User: What surface of the target does this binder cover? The target is a glyoxalase-like domain-containing protein, and the design is a 90-residue minibinder.

Target sequence: MTRTEPVLVTSYGPPMTTTQNASAPTFRYSAVTFDCSDPAALARFWGEALDLPVAFNTDDFYLLGGKDGAPGLGFCRLPDYRPPTWPGTDQEKQAHIDVGVEDLDAGEARLLALGATKPDFQPSPDRWRVLLDPAGHPFCVSTVA

Starting binder: GKKEQKKIKKELMKLLKKKLKETKKELLDIYGDKVEKEVDRKIKNIEKGFRKFFKDNENIKPLIDLFLFLMNMTPWILKRDIKRLYKPKN

Co-folded model of the target and the binder:
């Protein structure tokens, strides 16, 4: 996370409608899935934060469906789950989500009210904030995305 | 209408049950009978999730691709959980 910057969307890749793409498979980004100890609680946090409904769930897995073509978020119960230790490295993060918001302070306050926590180490607090979701996954909040 | 949607859901559930039966056979072959109770519990949990999914979605046609994704994802999660909890029988 200390080396994480907001992700900018780019269109530099080749057009998906080229002749080569007519015979090659096309891929659509569908979902990313995180491990946790309590997928229902994690899905509630992210569902409320991102206004995403639960599309499917079992006792061990929740899938939040994306809105307006946004990718979905999955949360799997891992029997021996250990939270990341960010910024330490004893347990590396699985990945991180980047959340865009118009007002950084208001966004942080809302996410804290929903159950996120804020680590002391903030590499660039004027540009983005690092928070932890209820499973301890670090994620970034910025105004860029 | 409703009769067509029920027919589609019945065929999708049949496909799911076939996939789960194959998954159970695979896991018993690798890990032995010791995993059968836990595998059966997880299969029941998956089937319950899909019955709720069908209840929540009267029109299933636009969700067939999502169903297929979930039908492959949920046995994968089941196999991962068994692998993390049990050693192969060898």
């Amino acid at each position: 996370m200390t080396r994480t910057e907001p992700v900018l969307v780019t269109s530099y890749g080749p057009p998906m409608t080229t002749t080569q793409n007519a015979s090659a498979p096309t891929f659509r980004y569908s979902a990313v899935t995180f491990d946790c100890s309590d997928p229902a609680a994690l899905a509630r946090f992210w569902g409320e934060a991102l206004d995403l409904p639960v599309a499917f769930n079992t006792d061990d897995f929740y899938l939040l469906g994306g809105k307006d073509g946004a990718p979905g978020l999955g949360f799997c119960r891992l029997p021996d789950y250990r939270p990341p230790t960010w910024p330490g490295t004893d347990q590396e993060k699985q990945a991180h989500i980047d959340v865009g918001v118009e007002d950084l302070d208001a966004g942080e306050a809302r996410l804290l009210a929903l159950g996120a926590t804020k680590p002391d180490f903030q590499p660039s607090p004027d540009r983005w904030r690092v928070l932890l979701d209820p499973a301890g996954h670090p994620f970034c909040v910025s105004t860029v995305a | 209408g409703k009769k067509e949607q029920k027919k589609i859901k019945k065929e999708l559930m049949k496909l799911l049950k076939k996939k789960l039966k194959e998954t159970k056979k695979e896991l018993l072959d690798i890990y032995g009978d010791k995993v059968e109770k836990e595998v059966d519990r997880k299969i029941k949990n998956i089937e319950k999730g899909f019955r709720k999914f069908f209840k929540d979605n009267e029109n299933i046609k636009p969700l067939i691709d999502l169903f297929l994704f979930l039908m492959n994802m949920t046995p994968w999660i089941l196999k991962r959980d068994i692998k993390r909890l049990y050693k192969p029988k060898n």

Expert: It covers several strands and their neighboring loops. The binder's second and third helices meet over the target's Phe56, with Phe61 and Leu63 nearby. Bordering this hydrophobic patch are two target loops, one carrying Asp59 and Asp60, the other Leu78, Pro79 and Asp80. All structures and binding effects here come from computation, and none is measured.

User: The first trial changes the binder's isoleucine 46 to serine and leucine 70 to valine. What happens?

Expert: Ile46, on helix 2, grazes target Thr58, while Leu70, on helix 3, rests against target Phe56. Predicted affinity decreases sharply, and no reliable bound arrangement emerges. Both changes remove hydrophobic bulk, but their effects cannot be separated. The starting design remains the incumbent, the best so far and the basis for the next trial.

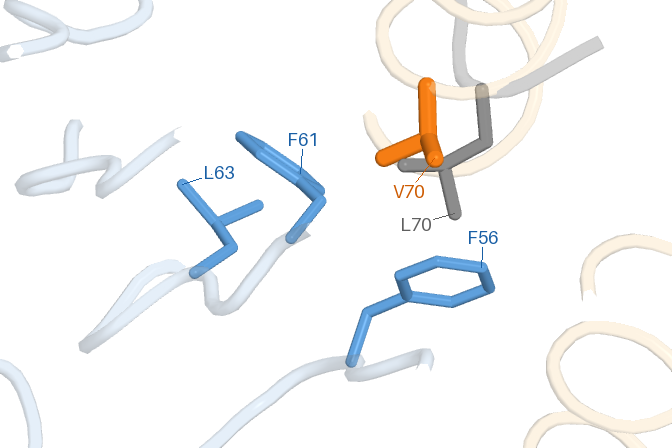
Leucine 70 to valine near target Phe56, Phe61 and Leu63, with the old side chain gray, the new one orange and target residues blue. Throughout, dashed lines are the polar contacts of just the one model drawn; a bond that most other predictions lack is treated as absent in the text.

User: What about phenylalanine 50 to tryptophan with phenylalanine 53 to histidine?

Expert: Both rings extend from helix 2 onto target Phe56. The variant ranks far lower and cannot be placed with confidence. Tryptophan is larger and histidine more polar, so either may spoil the fit around that ring.

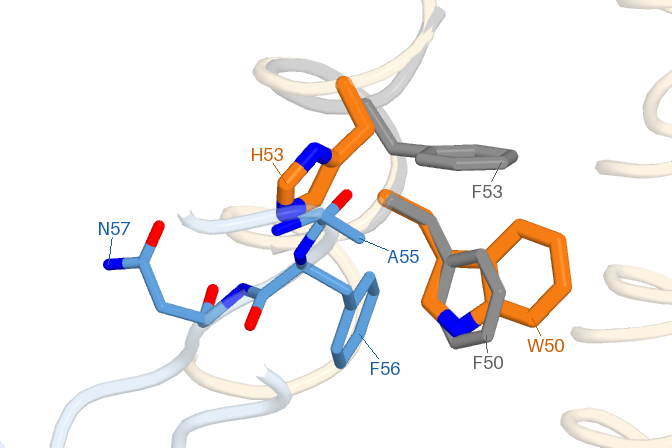
Phenylalanine 50 to tryptophan and phenylalanine 53 to histidine, overlaid on the earlier pose beside target Ala55, Phe56 and Asn57.

User: And phenylalanine 50 to glutamine with phenylalanine 69 to methionine?

Expert: Phe50 lies against target Phe56, and Phe69, on helix 3, just reaches target Leu63. The pair is predicted to impair binding. Gln50 still meets Phe56, Met69 brushes target Ser30, Ala31 and Leu63, and binder Asp65 gains a salt bridge to target Arg28. These contacts apparently do not make up for two lost aromatic rings.

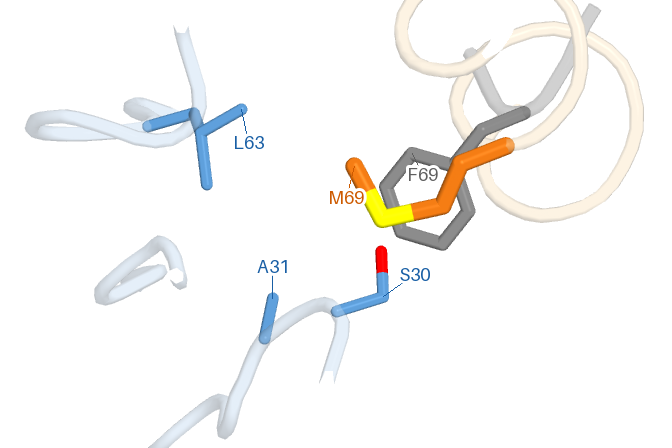
Phenylalanine 69 to methionine beside target Ser30, Ala31 and Leu63.

User: How do isoleucine 46 to leucine and phenylalanine 50 to leucine fare?

Expert: Ile46 lightly touches target Thr58, and Phe50 contacts target Phe56. The calculation strongly disfavors the pair and gives no dependable pose. Both replacements are hydrophobic, which suggests that shape matters at one or both positions.

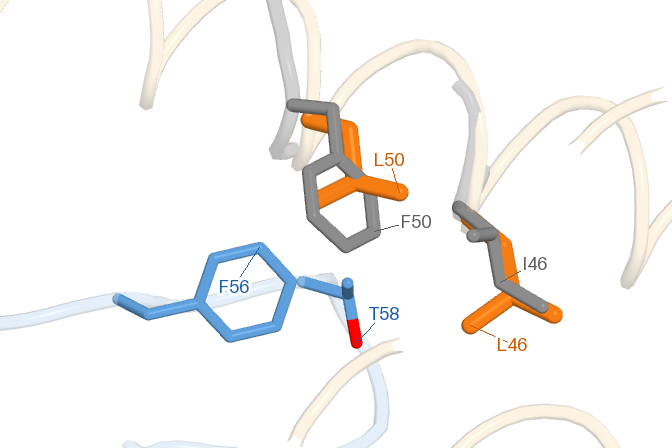
Isoleucine 46 to leucine and phenylalanine 50 to leucine near target Phe56 and Thr58.

User: What follows from leucine 70 to tyrosine and leucine 85 to methionine?

Expert: Leu70 sits on target Phe56, and Leu85, farther along helix 3, on target Pro79. The design ranks far below the incumbent, with its placement uncertain. Tyrosine may be too large for the space beside Phe56, though the methionine could contribute.

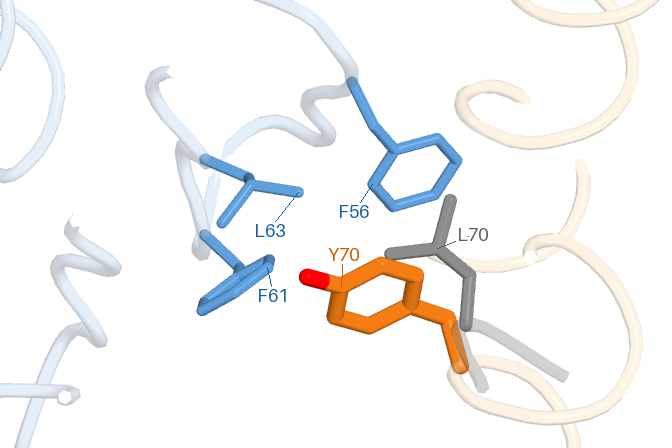
Leucine 70 to tyrosine among target Phe56, Phe61 and Leu63.

User: What about asparagine 45 to isoleucine with arginine 80 to aspartate?

Expert: Asn45, on helix 2, hydrogen-bonds to the target's Asp59 backbone and to Asp60. Arg80, on helix 3, forms a salt bridge with target Asp35 and a hydrogen bond to the backbone of target Arg77. Predicted affinity decreases greatly, leaving no trustworthy complex. Isoleucine's side chain cannot hydrogen-bond, and aspartate reverses a charge, so either could be responsible.

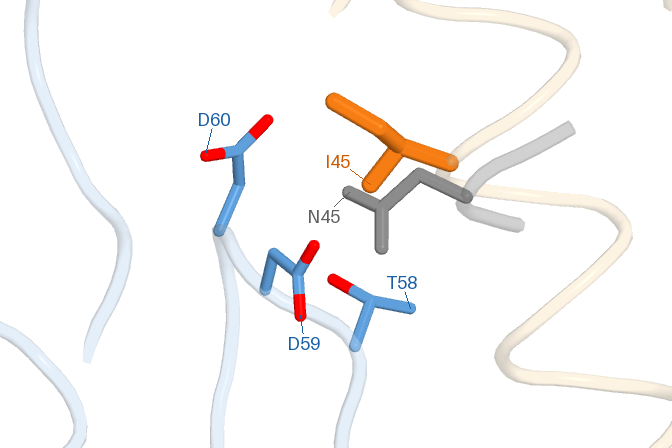
Asparagine 45 to isoleucine beside target Thr58, Asp59 and Asp60.

User: And phenylalanine 53 to leucine with isoleucine 77 to threonine?

Expert: Phe53 touches target Phe56, while Ile77, on helix 3, nestles against target Phe61 and Cys76. This is computed to be unfavorable. Leu53 keeps its contact, but Thr77 loses both partners and only skims target Glu5. The smaller, more polar threonine is therefore the likelier cause.

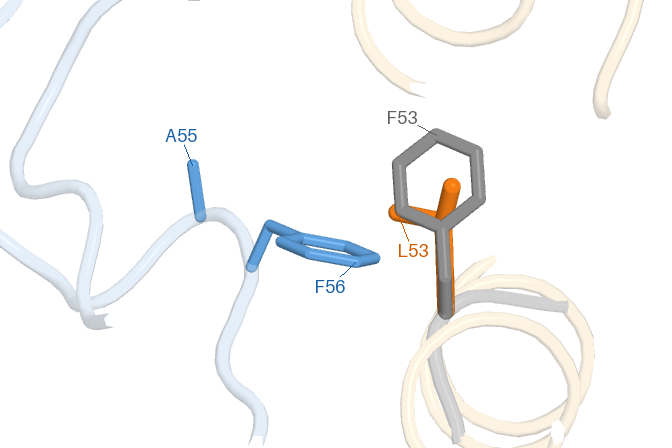
Phenylalanine 53 to leucine near target Ala55 and Phe56, with the old binder overlaid on the new pose.

User: How about lysine 42 to valine and leucine 70 to arginine?

Expert: Lys42, on helix 2, pairs its charge with target Asp60, and Leu70 contacts target Phe56. The changes are predicted to impair binding severely, and the binder finds no convincing position. Removing a salt bridge and pushing a charge into a hydrophobic patch are both plausible costs.

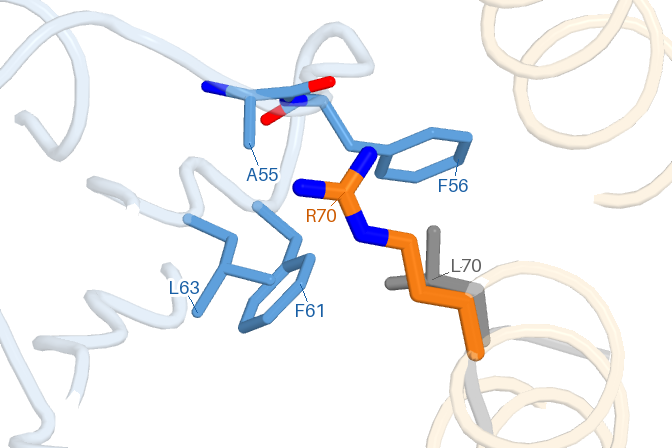
Leucine 70 to arginine, overlaid on the earlier pose near target Phe56, Phe61 and Leu63.

User: What do glycine 49 to tryptophan and phenylalanine 53 to leucine do?

Expert: Gly49, on helix 2, lies just within reach of target Phe56, Asn57 and Thr58, and Phe53 leans on Phe56. The variant ranks much lower, without a reliable pose. The helix probably passes too close to the target to accommodate tryptophan in place of glycine.

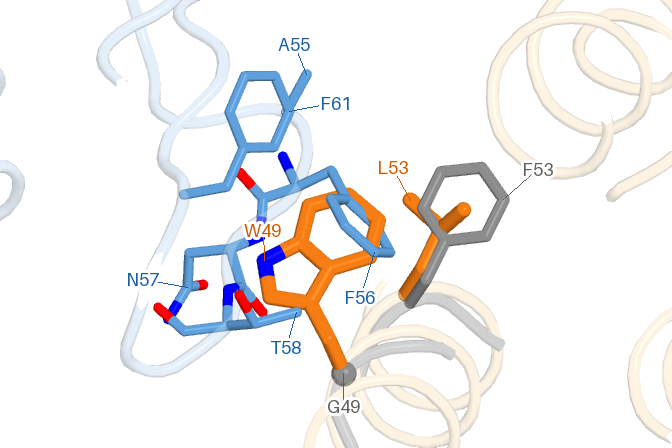
Glycine 49 to tryptophan and phenylalanine 53 to leucine, overlaid on the earlier pose near target Phe56, Asn57 and Thr58.

User: What about leucine 70 to alanine with aspartate 81 to isoleucine?

Expert: Leu70 rests on target Phe56. Asp81, on helix 3, touches target Pro79 and sits near the like charge of target Asp60. Predicted affinity increases greatly, and both changes enter the new incumbent. Ala70 still meets Phe56, while Ile81 lies against Asp60 and Pro79.

Elsewhere, binder Phe69 settles onto target Ala31 and Leu63, and binder Asn45 adds a hydrogen bond to target Asp59. Those from binder Lys52 to target Asn57 and from binder Arg80 to target Arg77 disappear. Relief of charge repulsion is a likely benefit, and alanine may let the helix sit closer, but neither change is tested alone.

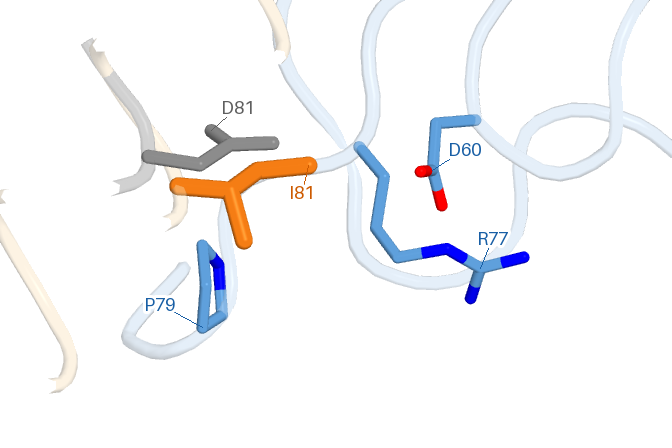
Aspartate 81 to isoleucine beside target Asp60, Arg77 and Pro79.

User: From that incumbent, what about lysine 42 to arginine and arginine 84 to proline?

Expert: Lys42 pairs with target Asp60. Arg84, on helix 3, lies along target Leu78, Pro79 and Asp80, forming a salt bridge with that aspartate. The calculation strongly disfavors the variant. Arg42 keeps its bridge, but Pro84 retains only Pro79. The binder shifts, parting its Met73 from target Phe61 and its Thr74 from target Phe56. Proline probably distorts the helix as well as removing a charge pair.

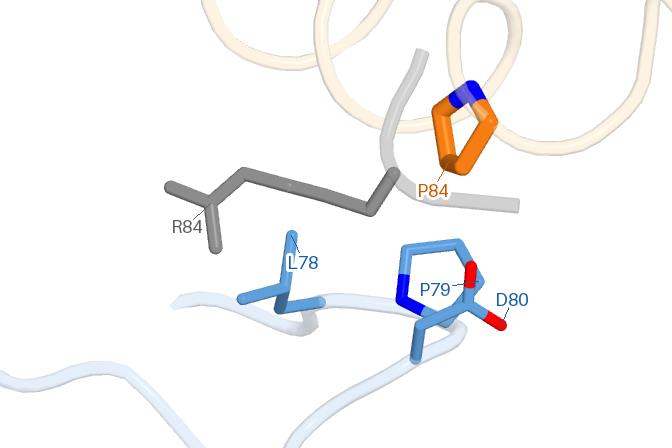
Arginine 84 to proline beside target Leu78, Pro79 and Asp80.

User: And phenylalanine 53 to leucine with leucine 66 to isoleucine?

Expert: Phe53 contacts target Phe56, and Leu66, on helix 3, grazes target Ala55, Phe56 and Leu63. The ranking is essentially unchanged, so the incumbent stays. Leu53 holds the Phe56 contact, and Ile66 brushes Ala55 and Phe56. Leucine seems adequate at 53, which points to its partner changes as the trouble in the earlier trials.

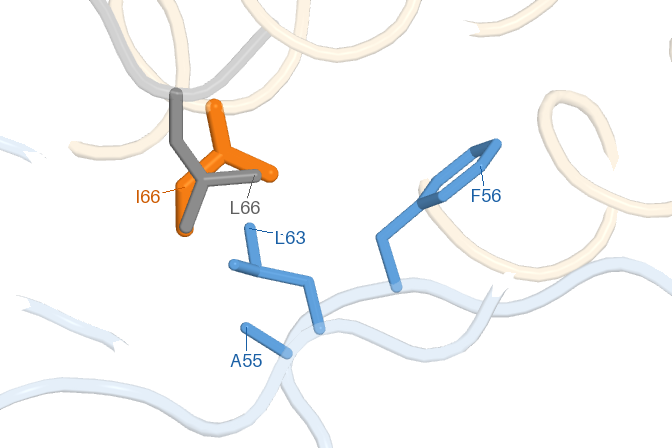
Leucine 66 to isoleucine near target Ala55, Phe56 and Leu63.

User: How do lysine 52 to tyrosine and arginine 84 to aspartate fare?

Expert: Lys52, on helix 2, now only skims target Asn57, while Arg84 spans the target loop from Leu78 to Asp80. Predicted affinity decreases steeply. Tyr52 finds no lasting partner, and Asp84 touches only Pro79. Binder Asn45 gains contact with target Thr58, and binder Arg80 with target Arg77 and Leu78. Replacing attraction to target Asp80 with repulsion may outweigh those gains.

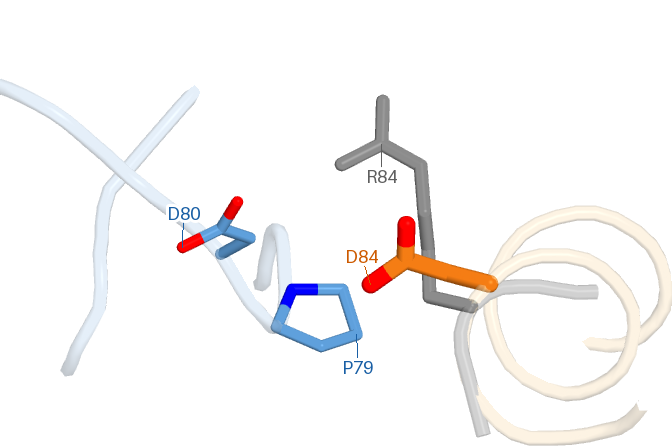
Arginine 84 to aspartate near target Pro79 and Asp80, with the old binder overlaid on the new pose.

User: What about phenylalanine 50 to asparagine and arginine 80 to histidine?

Expert: Phe50 presses on target Phe56, and Arg80 bridges to target Asp35. The pair is computed to be highly unfavorable, with no credible docking. Every replacement of Phe50 so far accompanies a lower rank, suggesting that its ring matters, although it never changes alone.

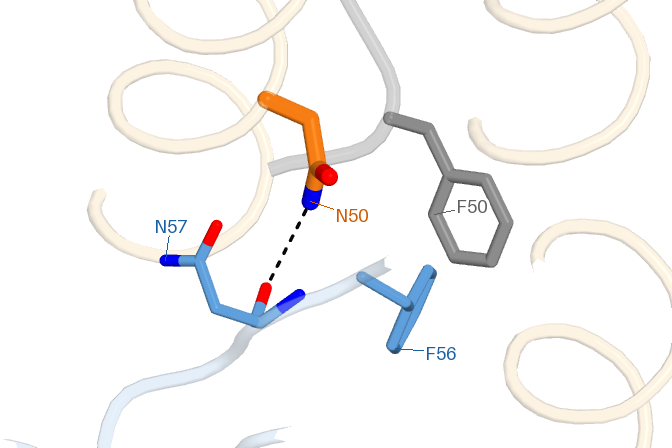
Phenylalanine 50 to asparagine beside target Phe56 and Asn57.

User: And asparagine 45 to histidine with phenylalanine 69 to aspartate?

Expert: Asn45 hydrogen-bonds to target Asp59, and Phe69 covers target Ala31, Phe61 and Leu63. This design ranks far lower. His45 still bonds to Asp59, though no longer to its backbone, and Asp69 merely grazes target Arg28. The pose moves, bringing binder Lys42 against target Asp60 and taking binder Thr74 off target Phe56. Uncovering the hydrophobic patch is probably a major cost.

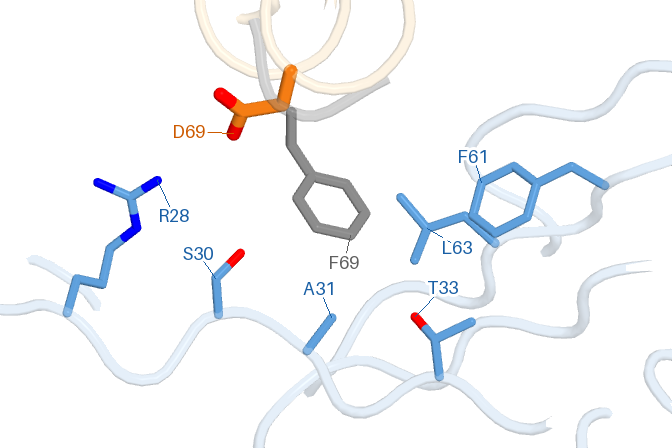
Phenylalanine 69 to aspartate near target Arg28, Ala31, Phe61 and Leu63.

User: What happens with arginine 80 to glutamine and leucine 85 to isoleucine?

Expert: Arg80 pairs with target Asp35, and Leu85 rests on target Pro79. Predicted affinity stays about level, and neither change is kept. Gln80 has no stable target contact, while Ile85 still meets Pro79. The salt bridge appears dispensable.

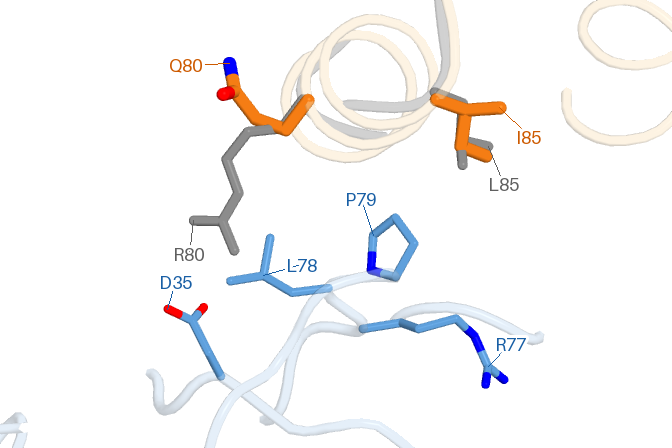
Arginine 80 to glutamine and leucine 85 to isoleucine near target Asp35, Arg77, Leu78 and Pro79.

User: And arginine 80 to glutamate with leucine 85 to valine?

Expert: The original target partners are again Asp35 and Pro79. The variant ranks about even with the incumbent, which stays. Glu80 makes no persistent contact, and Val85 reaches Pro79. Since a negative charge is tolerated here, the earlier loss with aspartate at 80 may owe more to replacing binder Asn45, although the background design differs.

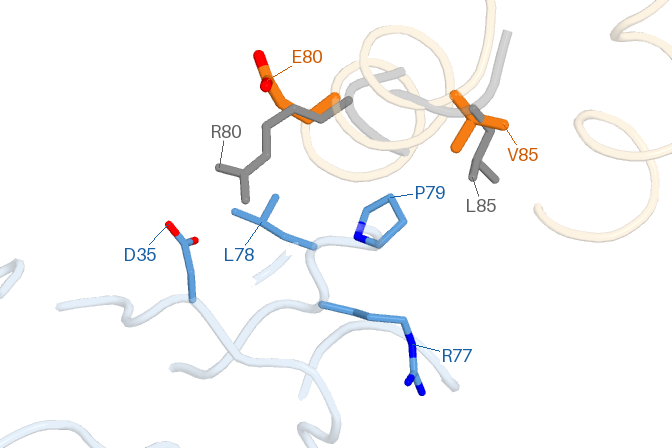
Arginine 80 to glutamate and leucine 85 to valine near target Asp35, Arg77, Leu78 and Pro79.

User: How about aspartate 65 to serine with arginine 80 to asparagine?

Expert: Both sit on helix 3 and form salt bridges, Asp65 with target Arg28 and Arg80 with target Asp35. The pair is predicted to improve binding, and both changes are carried into the new incumbent. Ser65 only brushes Arg28, and Asn80 just reaches target Leu78. The contacts do not explain this gain, and neither change can be credited separately.

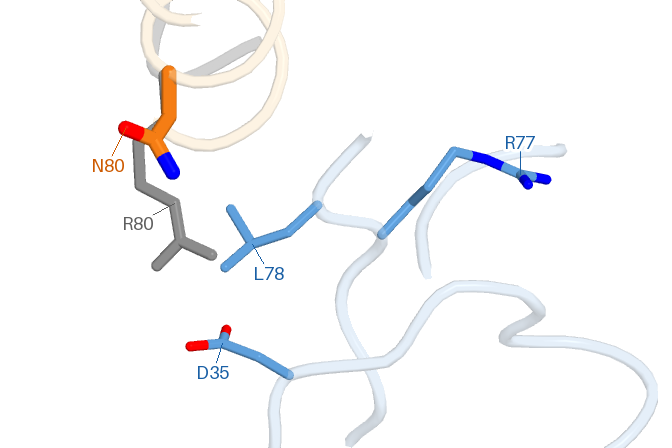
Arginine 80 to asparagine beside target Asp35, Arg77 and Leu78.

User: What do threonine 74 to isoleucine and arginine 84 to tryptophan do?

Expert: Thr74, on helix 3, touches target Phe56, and Arg84 lies along the target loop, paired with its Asp80. The calculation heavily disfavors the changes. Ile74 reaches target Phe56 and Phe61, and binder Phe69 adds target Ser30, but binder Met73 loses Phe61. Trp84 covers the same loop without the salt bridge. The missing charge, crowding by isoleucine, or both may account for the drop.

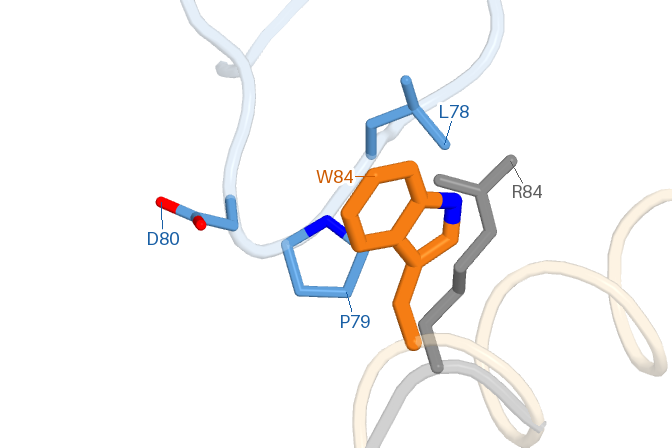
Arginine 84 to tryptophan against target Leu78, Pro79 and Asp80.

User: Which design ranks highest overall?

Expert: It combines aspartate 65 to serine, leucine 70 to alanine, arginine 80 to asparagine and aspartate 81 to isoleucine. It ranks far above the start, and its interface is predicted with confidence.

Final binder: GKKEQKKIKKELMKLLKKKLKETKKELLDIYGDKVEKEVDRKIKNIEKGFRKFFKDNENIKPLISLFLFAMNMTPWILKNIIKRLYKPKN

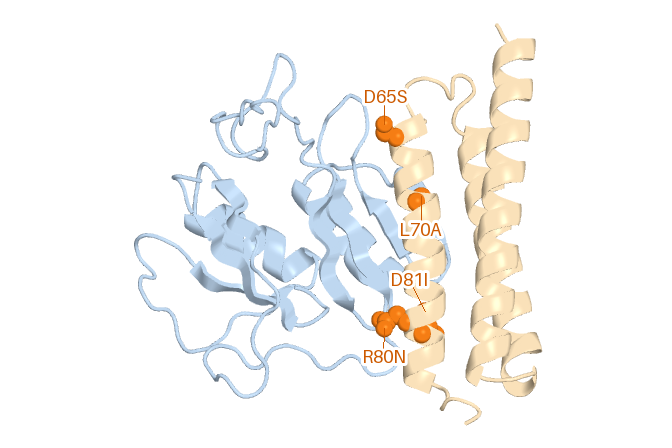
The whole final complex, with the target pale blue, the binder pale orange and side chains that differ from the start as orange spheres.

User: What does this target want from a binder?

Expert: The predictions favor closely fitted, mostly hydrophobic cover over its strands, though paired changes make each position's role an inference. Binder Phe50, Phe53, Ala70 and Thr74 surround target Phe56, with leucine also tolerated at 53. Binder Phe69 covers target Ala31 and Leu63, while binder Met73 and Ile77 meet target Phe61.

At the acidic loops, they favor binder Lys42 opposite target Asp60, binder Asn45 bonding to target Asp59, and binder Arg84 opposite target Asp80. Target Pro79 suits isoleucine at binder position 81 and leucine, isoleucine or valine at 85. Binder positions 65 and 80 need no salt bridges, and small, neutral polar residues are favored there as a pair.

The predictions argue against bulk at binder positions 49 and 70, charge at 70, polar replacements at 50, 69 and 77, giving up Arg84, and an acidic side chain at 81 beside the target's Asp60.